Biochemist: The target is the chemotaxis protein CheX from Cereibacter changlensis: MTGANILSLPLRLDHEGTRIVQEALRGLRGKALRVDAGKTTFLGALGLQVLLAAAEQWRSEGQGFAVTPCSPAFADDLLRLGAELSDLNEDQP

The starting binder is a nanobody, numbered sequentially rather than by an antibody scheme: QVQLQESGGGLVQAGGSLRLSCAASRSISNFFLINWYRQPPGMQRELVATIAAGGGTNYADSVKGRFTISRDRARNTVYLQMNSLKPEDTGVYYCNAEDLSPFRPPPEQYWGQGTQVTVSS

Backbone model:
């Protein structure tokens, strides 16, 4: 039992994986969200774009949003795409 | 180590109000979520209300419209205002804080010791 929804990302955030995640995100609004990327082995550019937009949307609603844990492959793909985990897990002042 | 201390519980007549406080030993701005749970007699602990770092709140259906979670960041305190209390609200109320762990699930959780709320009919 937890105060946040949990979304486990698919193994690959390619076109198909991204579509699945985008649809799932619609059903998870209204409550804090923890996104589990611990077993994700590939993050594509569209997948990153969807996650960044979700982080902004949850933040604008005053809800918590965090991607944790992250697999090494997910972290590597973030760097490849010119991003950092802090872009997703913005500011905890 | 983070310490959470609940206060404000007591005995109250049905229809009455109570305000619970949860004082934290560390800045509440650093927690991902702060929650109120309750454990009714002979039952499992259940989530009552949540406040996220950004101020968004959520409530169990059974308390919506009657309970309000809020916070005072300067005093490192989270409140649960409980109005229109019913006998079924009786239980031990616990404050819980979830702290992010960027590399390990689940998030770290800290629990207070609880405060008793008894609503008589």
């Amino acid at each position: 039992m937890t105060g946040a929804n949990i979304l486990s990302l698919p193994l690959r955030l390619d076109h198909e994986g991204t579509r699945i995640v985008q649809e799932a995100l619609r059903g998870l609004r209204g409550k804090a969200l923890r996104v589990d990327a611990g077993k994700t082995t590939f993050l594509g550019a569209l997948g990153l774009q969807v996650l960044l937009a979700a982080a902004e949307q949850w933040r604008s609603e005053g809800q918590g949003f965090a991607v944790t844990p992250c697999s090494p492959a997910f972290a590597d793909d973030l760097l490849r795409l010119g991003a950092e985990l802090s872009d997703l897990n913005e500011d905890q002042p | 180590q983070v310490q959470l201390q609940e206060s404000g519980g007591g005995l109250v007549q049905a229809g009455g109000s109570l305000r619970l406080s949860c004082a934290a030993s560390r800045s509440i701005s650093n927690f991902f979520l702060i929650n109120w749970y309750r454990q009714p007699p002979g039952m499992q602990r259940e989530l009552v209300a949540t406040i996220a770092a950004g101020g968004g709140t959520n409530y169990a259906d059974s308390v919506k419209g009657r309970f309000t979670i809020s916070r005072d960041r300067a005093r490192n305190t989270v409140y649960l205002q409980m109005n229109s209390l019913k006998p079924e609200d009786t239980g031990v109320y616990y404050c819980n804080a979830e702290d992010l762990s960027p590399f390990r699930p689940p998030p770290e959780q800290y629990w207070g010791q609880g405060t008793q709320v008894t609503v008589s009919s």

Where does it sit?

Structural biologist: Its framework meets the target's N-terminus, and CDR1 covers target Gly3, Ala4, Ala32 and Gly64 to Ala66. CDR2 lies against the target loops around Gly30 and Gly62, while CDR3 reaches target Arg34 and Pro69. All the structures and binding effects here are computed, not measured.

Biochemist: With that as the baseline, what does Leu33→Arg do in CDR1?

Structural biologist: Predicted affinity falls sharply. The leucine rests on target Gly3, Ala4 and Ala32, and with arginine no reliable pose emerges. That small, nonpolar patch probably has no way to accommodate a long, charged side chain.

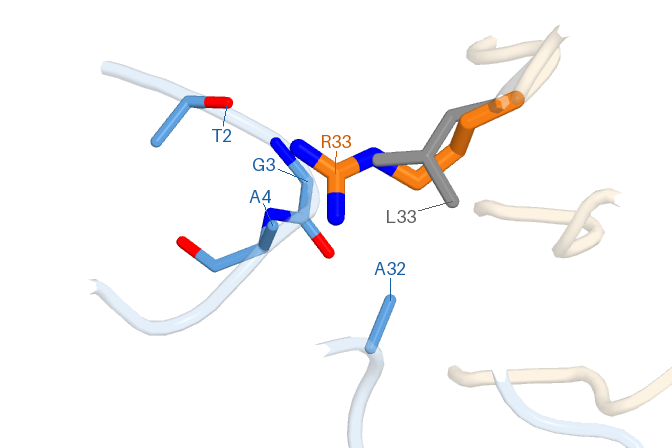
Leu33→Arg overlaid on the baseline pose near target Thr2, Gly3, Ala4 and Ala32, with the old side chain gray, the new one orange and the target blue. Here and below, any dashes link polar atoms that lie close in one sampled model; the text follows the consensus of the predictions, so the two can differ.

Biochemist: What about Ser101→Asn in CDR3?

Structural biologist: Predicted binding is essentially unchanged. Serine grazes target Thr68, and asparagine makes a backbone hydrogen bond to it, with no evident benefit. The baseline stays.

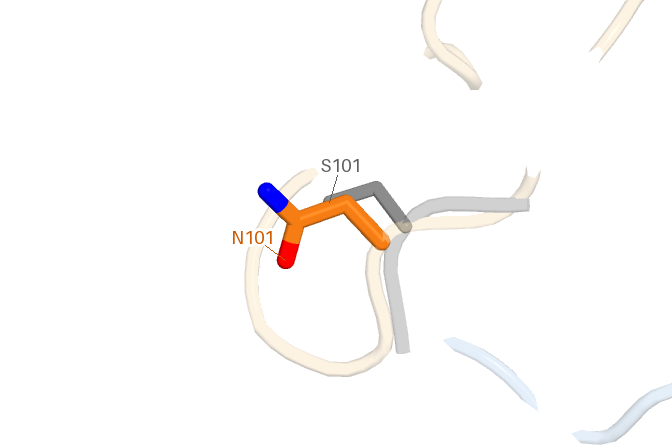
Ser101→Asn, with no target residue close enough to draw.

Biochemist: And Asn30→His + Leu33→Lys + Pro102→Val?

Structural biologist: The design is far less likely to bind, by the model, and has no dependable pose. Binder Asn30 and Pro102 have no steady contacts to lose. Lysine puts a charge on the nonpolar patch, as arginine did, so I suspect it, though it isn't isolated.

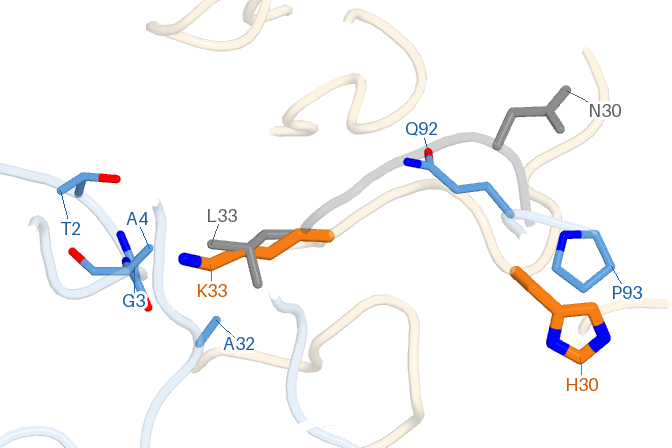
Leu33→Lys and Asn30→His overlaid on the baseline pose, with target Gly3, Ala4, Ala32, Gln92 and Pro93.

Biochemist: How does Thr50→Asn + Asn58→Lys + Pro105→Tyr fare?

Structural biologist: It is predicted to destabilize the complex severely, leaving the binder's placement uncertain. In the baseline, Thr50 touches target Gly3 and Pro105 touches target Pro69. Binder Asn58 leans on target Lys31 and hydrogen-bonds to target Gln63 and the Gly30 backbone. Lysine might lose those bonds and repel Lys31, but any of the mutations could be responsible.

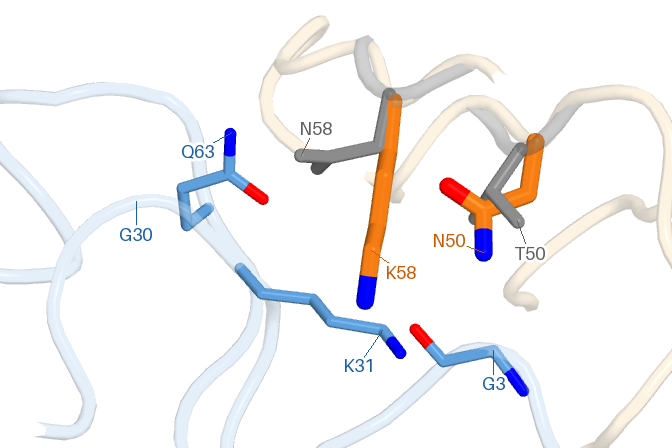
Asn58→Lys and Thr50→Asn overlaid on the baseline pose, with target Gly3, Gly30, Lys31 and Gln63.

Biochemist: What happens with Gly56→Arg in CDR2?

Structural biologist: Predicted binding is greatly reduced. The glycine makes a backbone-to-backbone hydrogen bond with target Gly62, while the mutant has no trustworthy pose. Glycine permits backbone angles that other residues resist, which this close approach may require.

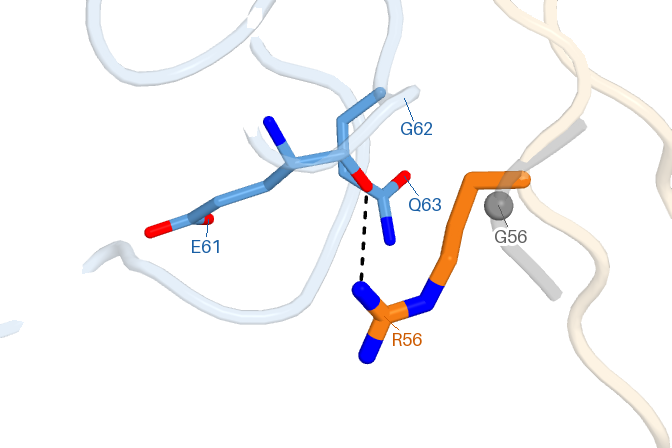
Gly56→Arg beside target Glu61, Gly62 and Gln63.

Biochemist: And Ser29→Ala in CDR1?

Structural biologist: Predicted affinity holds about level. The serine only brushes target Gln92, and alanine has no steady contact, so the hydroxyl seems dispensable. The baseline keeps serine.

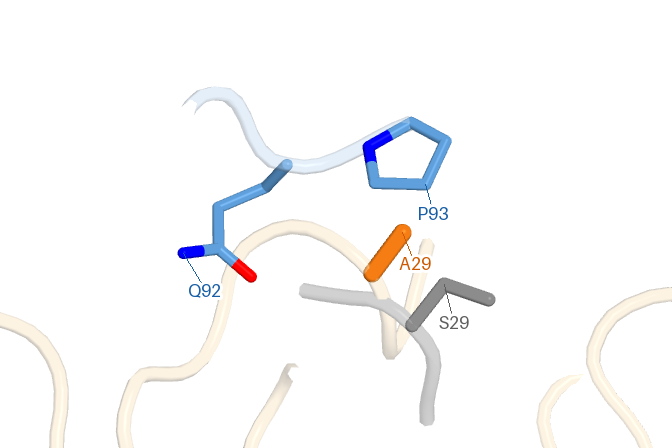
Ser29→Ala with target Gln92 and Pro93.

Biochemist: What about Ser29→Pro?

Structural biologist: That design is much less likely to bind, by the model, with no convincing pose. Since alanine is tolerated, losing the touch on target Gln92 hardly explains it. Proline restricts the backbone and removes its amide hydrogen, perhaps distorting CDR1.

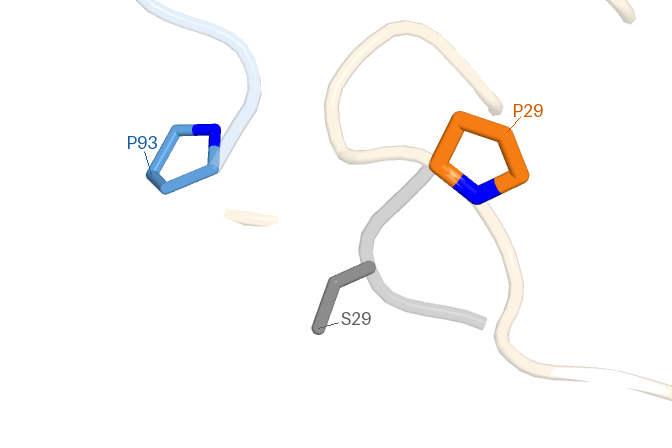
Ser29→Pro overlaid on the baseline pose near target Pro93.

Biochemist: What comes of Ala52→His + Gly54→Leu + Pro105→Leu?

Structural biologist: Predicted affinity falls steeply, and the model cannot place the binder reliably. Binder Ala52 normally sits against target Gln63, Gly54 skims target Gly62, and Pro105 rests on target Pro69. Added bulk could crowd CDR2, or losing proline could loosen CDR3; this design can't separate the two.

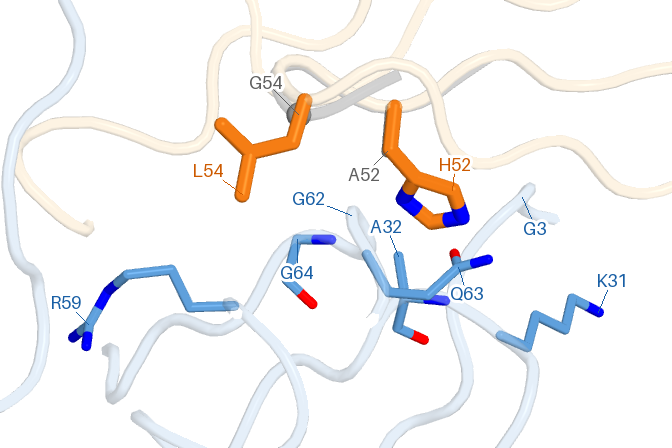
Ala52→His and Gly54→Leu overlaid on the baseline pose, with target Lys31, Ala32, Gly62, Gln63 and Gly64.

Biochemist: And Ser101→Asn + Arg104→Leu + Glu108→Tyr, all in CDR3?

Structural biologist: Predicted binding is improved, and this becomes the baseline. Light touches from Ser101 on target Thr68 and Arg104 on target Pro69 disappear, and none of the new residues makes a steady contact. The gains lie elsewhere: binder Tyr37 moves its hydrogen bond from the backbone of target Met1 to that of Thr2, binder Glu98 packs against Thr2, and binder Gln109 bonds to the Met1 backbone. The loop may settle differently, but no single mutation can take the credit.

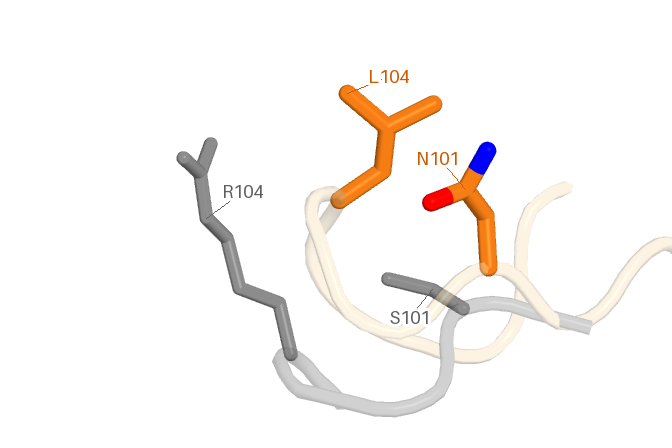
Arg104→Leu and Ser101→Asn, with the earlier binder overlaid on this design's pose and no target residue close enough to draw.

Biochemist: What does Gly56→Arg do on this baseline?

Structural biologist: Predicted affinity again falls a long way. This time there is a pose: arginine keeps the backbone bond to target Gly62, lies against Gly62 and Gln63, and bonds to the target's Glu61 backbone. Meanwhile binder Asn58 loses its packing on target Lys31. The added contacts may come at the cost of a strained or displaced CDR2.

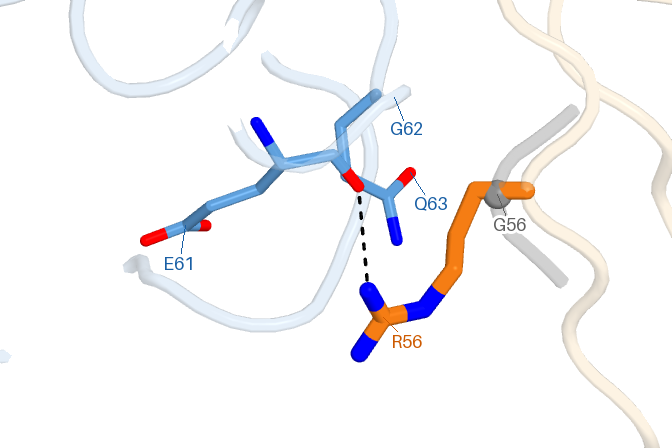
Gly56→Arg with target Glu61, Gly62 and Gln63.

Biochemist: How about Leu33→Tyr + Gly54→Leu + Gly56→Asn?

Structural biologist: These are predicted to destabilize the complex greatly, and no credible pose remains. A larger ring replaces the leucine on target Gly3, Ala4 and Ala32, and both glycines facing target Gly62 gain side chains. Crowding is plausible at either spot.

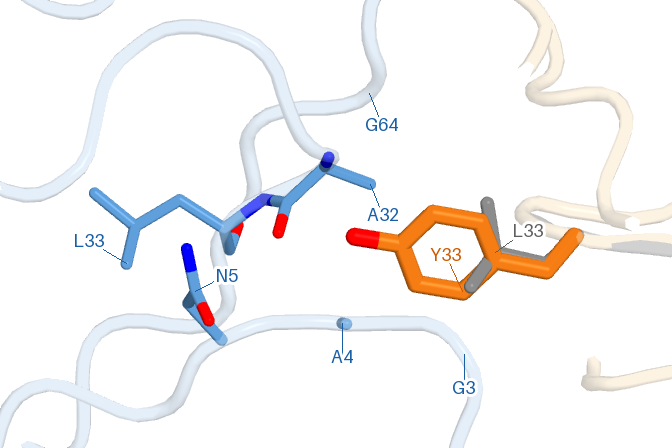
Leu33→Tyr overlaid on the baseline pose, with target Gly3, Ala4, Asn5, Ala32, Leu33 and Gly64.

Biochemist: And Asn30→Ser in CDR1?

Structural biologist: Predicted affinity rises, so serine joins the baseline. Asparagine grazes target Gln92 and Pro93, while serine makes no steady contact. A smaller residue may suit this edge, but the contacts don't explain the gain.

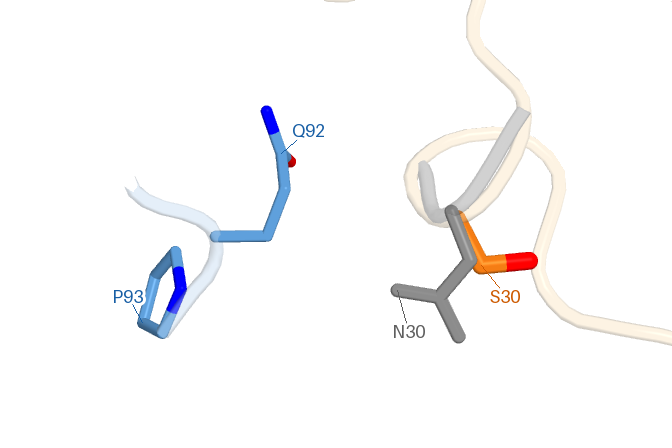
Asn30→Ser with target Gln92 and Pro93.

Biochemist: What does Gly54→Phe do in CDR2?

Structural biologist: It makes the design far less likely to bind, by the model, and the pose becomes unreliable. Glycine has only a glancing contact with target Gly62, so its value probably lies in its size or flexibility. That also fits both designs with leucine here.

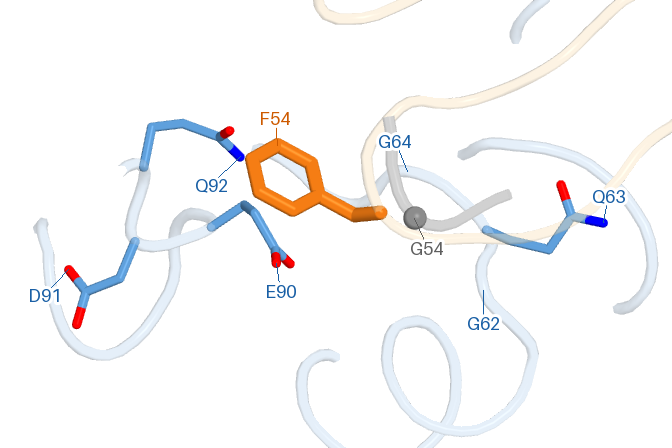
Gly54→Phe overlaid on the baseline pose, with target Gly62, Gln63, Gly64, Glu90, Asp91 and Gln92.

Biochemist: And Tyr108→Asp in CDR3?

Structural biologist: Predicted binding is reduced, though binder Pro105 gains packing on target Pro69. Neither tyrosine nor aspartate touches the target steadily, so the effect looks indirect. The starting residue was acidic too, hinting that the loop does better with tyrosine than with an acid here.

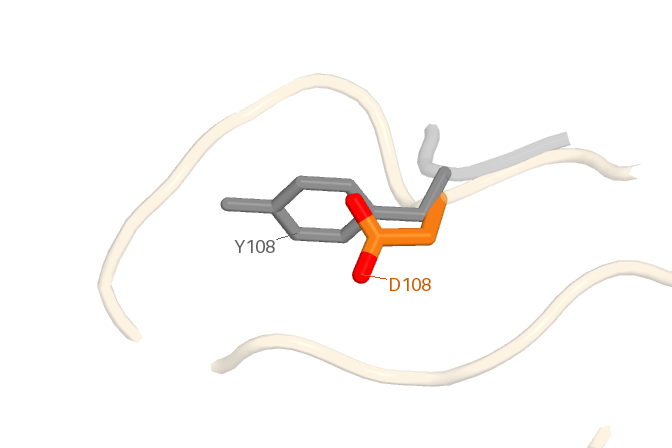
Tyr108→Asp, with no target residue close enough to draw.

Biochemist: What about Asn35→Arg + Ala52→Leu + Pro106→Glu?

Structural biologist: Predicted affinity falls heavily, with no dependable pose. In the baseline, Asn35 just reaches target Gly3, Ala52 sits against target Gln63, and Pro106 brushes target Arg34. Arginine and leucine add bulk near the target, but this design alone can't assign the loss.

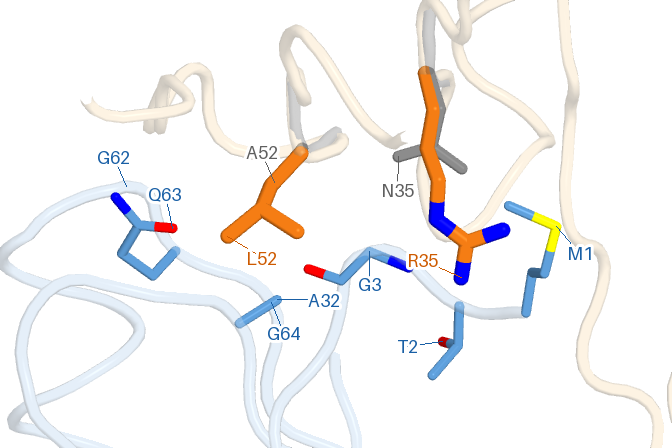
Ala52→Leu and Asn35→Arg overlaid on the baseline pose, with target Met1, Thr2, Gly3, Ala32 and Gln63.

Biochemist: And Pro106→Glu by itself?

Structural biologist: It is predicted to stabilize the complex, and enters the baseline. The light touch on target Arg34 goes, and glutamate forms no steady contact, so there is no salt bridge to credit. Instead, binder Pro105 packs against target Pro69 and binder Trp111 against target Met1, perhaps because CDR3 can relax. The previous design's loss therefore probably involves Asn35→Arg, Ala52→Leu or both.

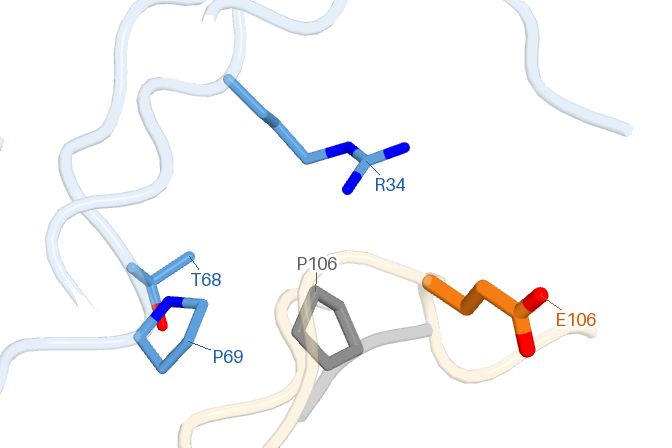
Pro106→Glu with target Arg34, Thr68 and Pro69.

Biochemist: How does Ala52→Ser + Leu100→Val + Leu104→Arg do?

Structural biologist: Predicted binding is strongly reduced. Serine keeps alanine's packing on target Gln63 and adds hydrogen bonds to it and to the target's Gly64 backbone. But where Leu100 spans target Arg34, Ala66 and Thr68, the shorter valine reaches only Thr68. Arg104 skims target Thr68 and Pro69, much as leucine skims Pro69. Binder Arg45 and Trp111 also leave target Met1, and binder Thr57 loses its backbone bond to Gln63. The lost contacts may outweigh the new bonds, though no mutation is isolated.

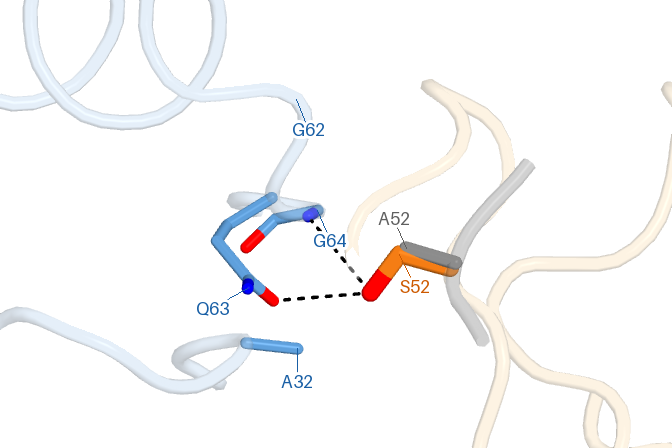
Ala52→Ser with target Ala32, Gly62, Gln63 and Gly64.

Biochemist: Which design is best overall?

Structural biologist: The one carrying Asn30→Ser + Ser101→Asn + Arg104→Leu + Pro106→Glu + Glu108→Tyr. Its predicted affinity is far above the starting design's, and its interface is confidently modelled.

Its sequence is: QVQLQESGGGLVQAGGSLRLSCAASRSISSFFLINWYRQPPGMQRELVATIAAGGGTNYADSVKGRFTISRDRARNTVYLQMNSLKPEDTGVYYCNAEDLNPFLPEPYQYWGQGTQVTVSS

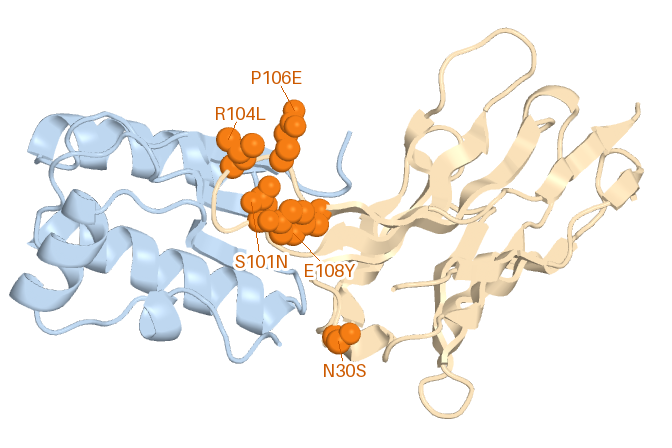
The final complex, with the target pale blue, the binder pale orange and the side chains that differ from the start as orange spheres.

Biochemist: So what does this target want from a binder?

Structural biologist: The predictions favor nonpolar cover for its strands and small residues: binder Leu33 on target Gly3, Ala4 and Ala32, Phe32 on target Arg34 and Gly64 to Ala66, and Leu100 across target Arg34, Ala66 and Thr68. Binder Pro105 and Pro107 extend that cover over target Pro69 and Arg34. At the target's N-terminus, binder Tyr37, Arg45 and Trp111 pack against Met1, while Tyr37, Glu98 and Gln109 supply hydrogen bonds. Many of these positions were never varied alone, so their support is mainly structural.

They also favor a compact CDR2 against target Gly62 and Gln63, with glycine at binder positions 54 and 56 and probably alanine at 52, plus Asn58 bonding to the target's Gly30 backbone. The predicted gains come from the margins, with Ser30, Glu106 and the CDR3 combination containing Tyr108, and seem largely indirect. By the model, the things to avoid are positive charge at binder position 33, bulk at 54 or 56, proline at 29 and aspartate at 108.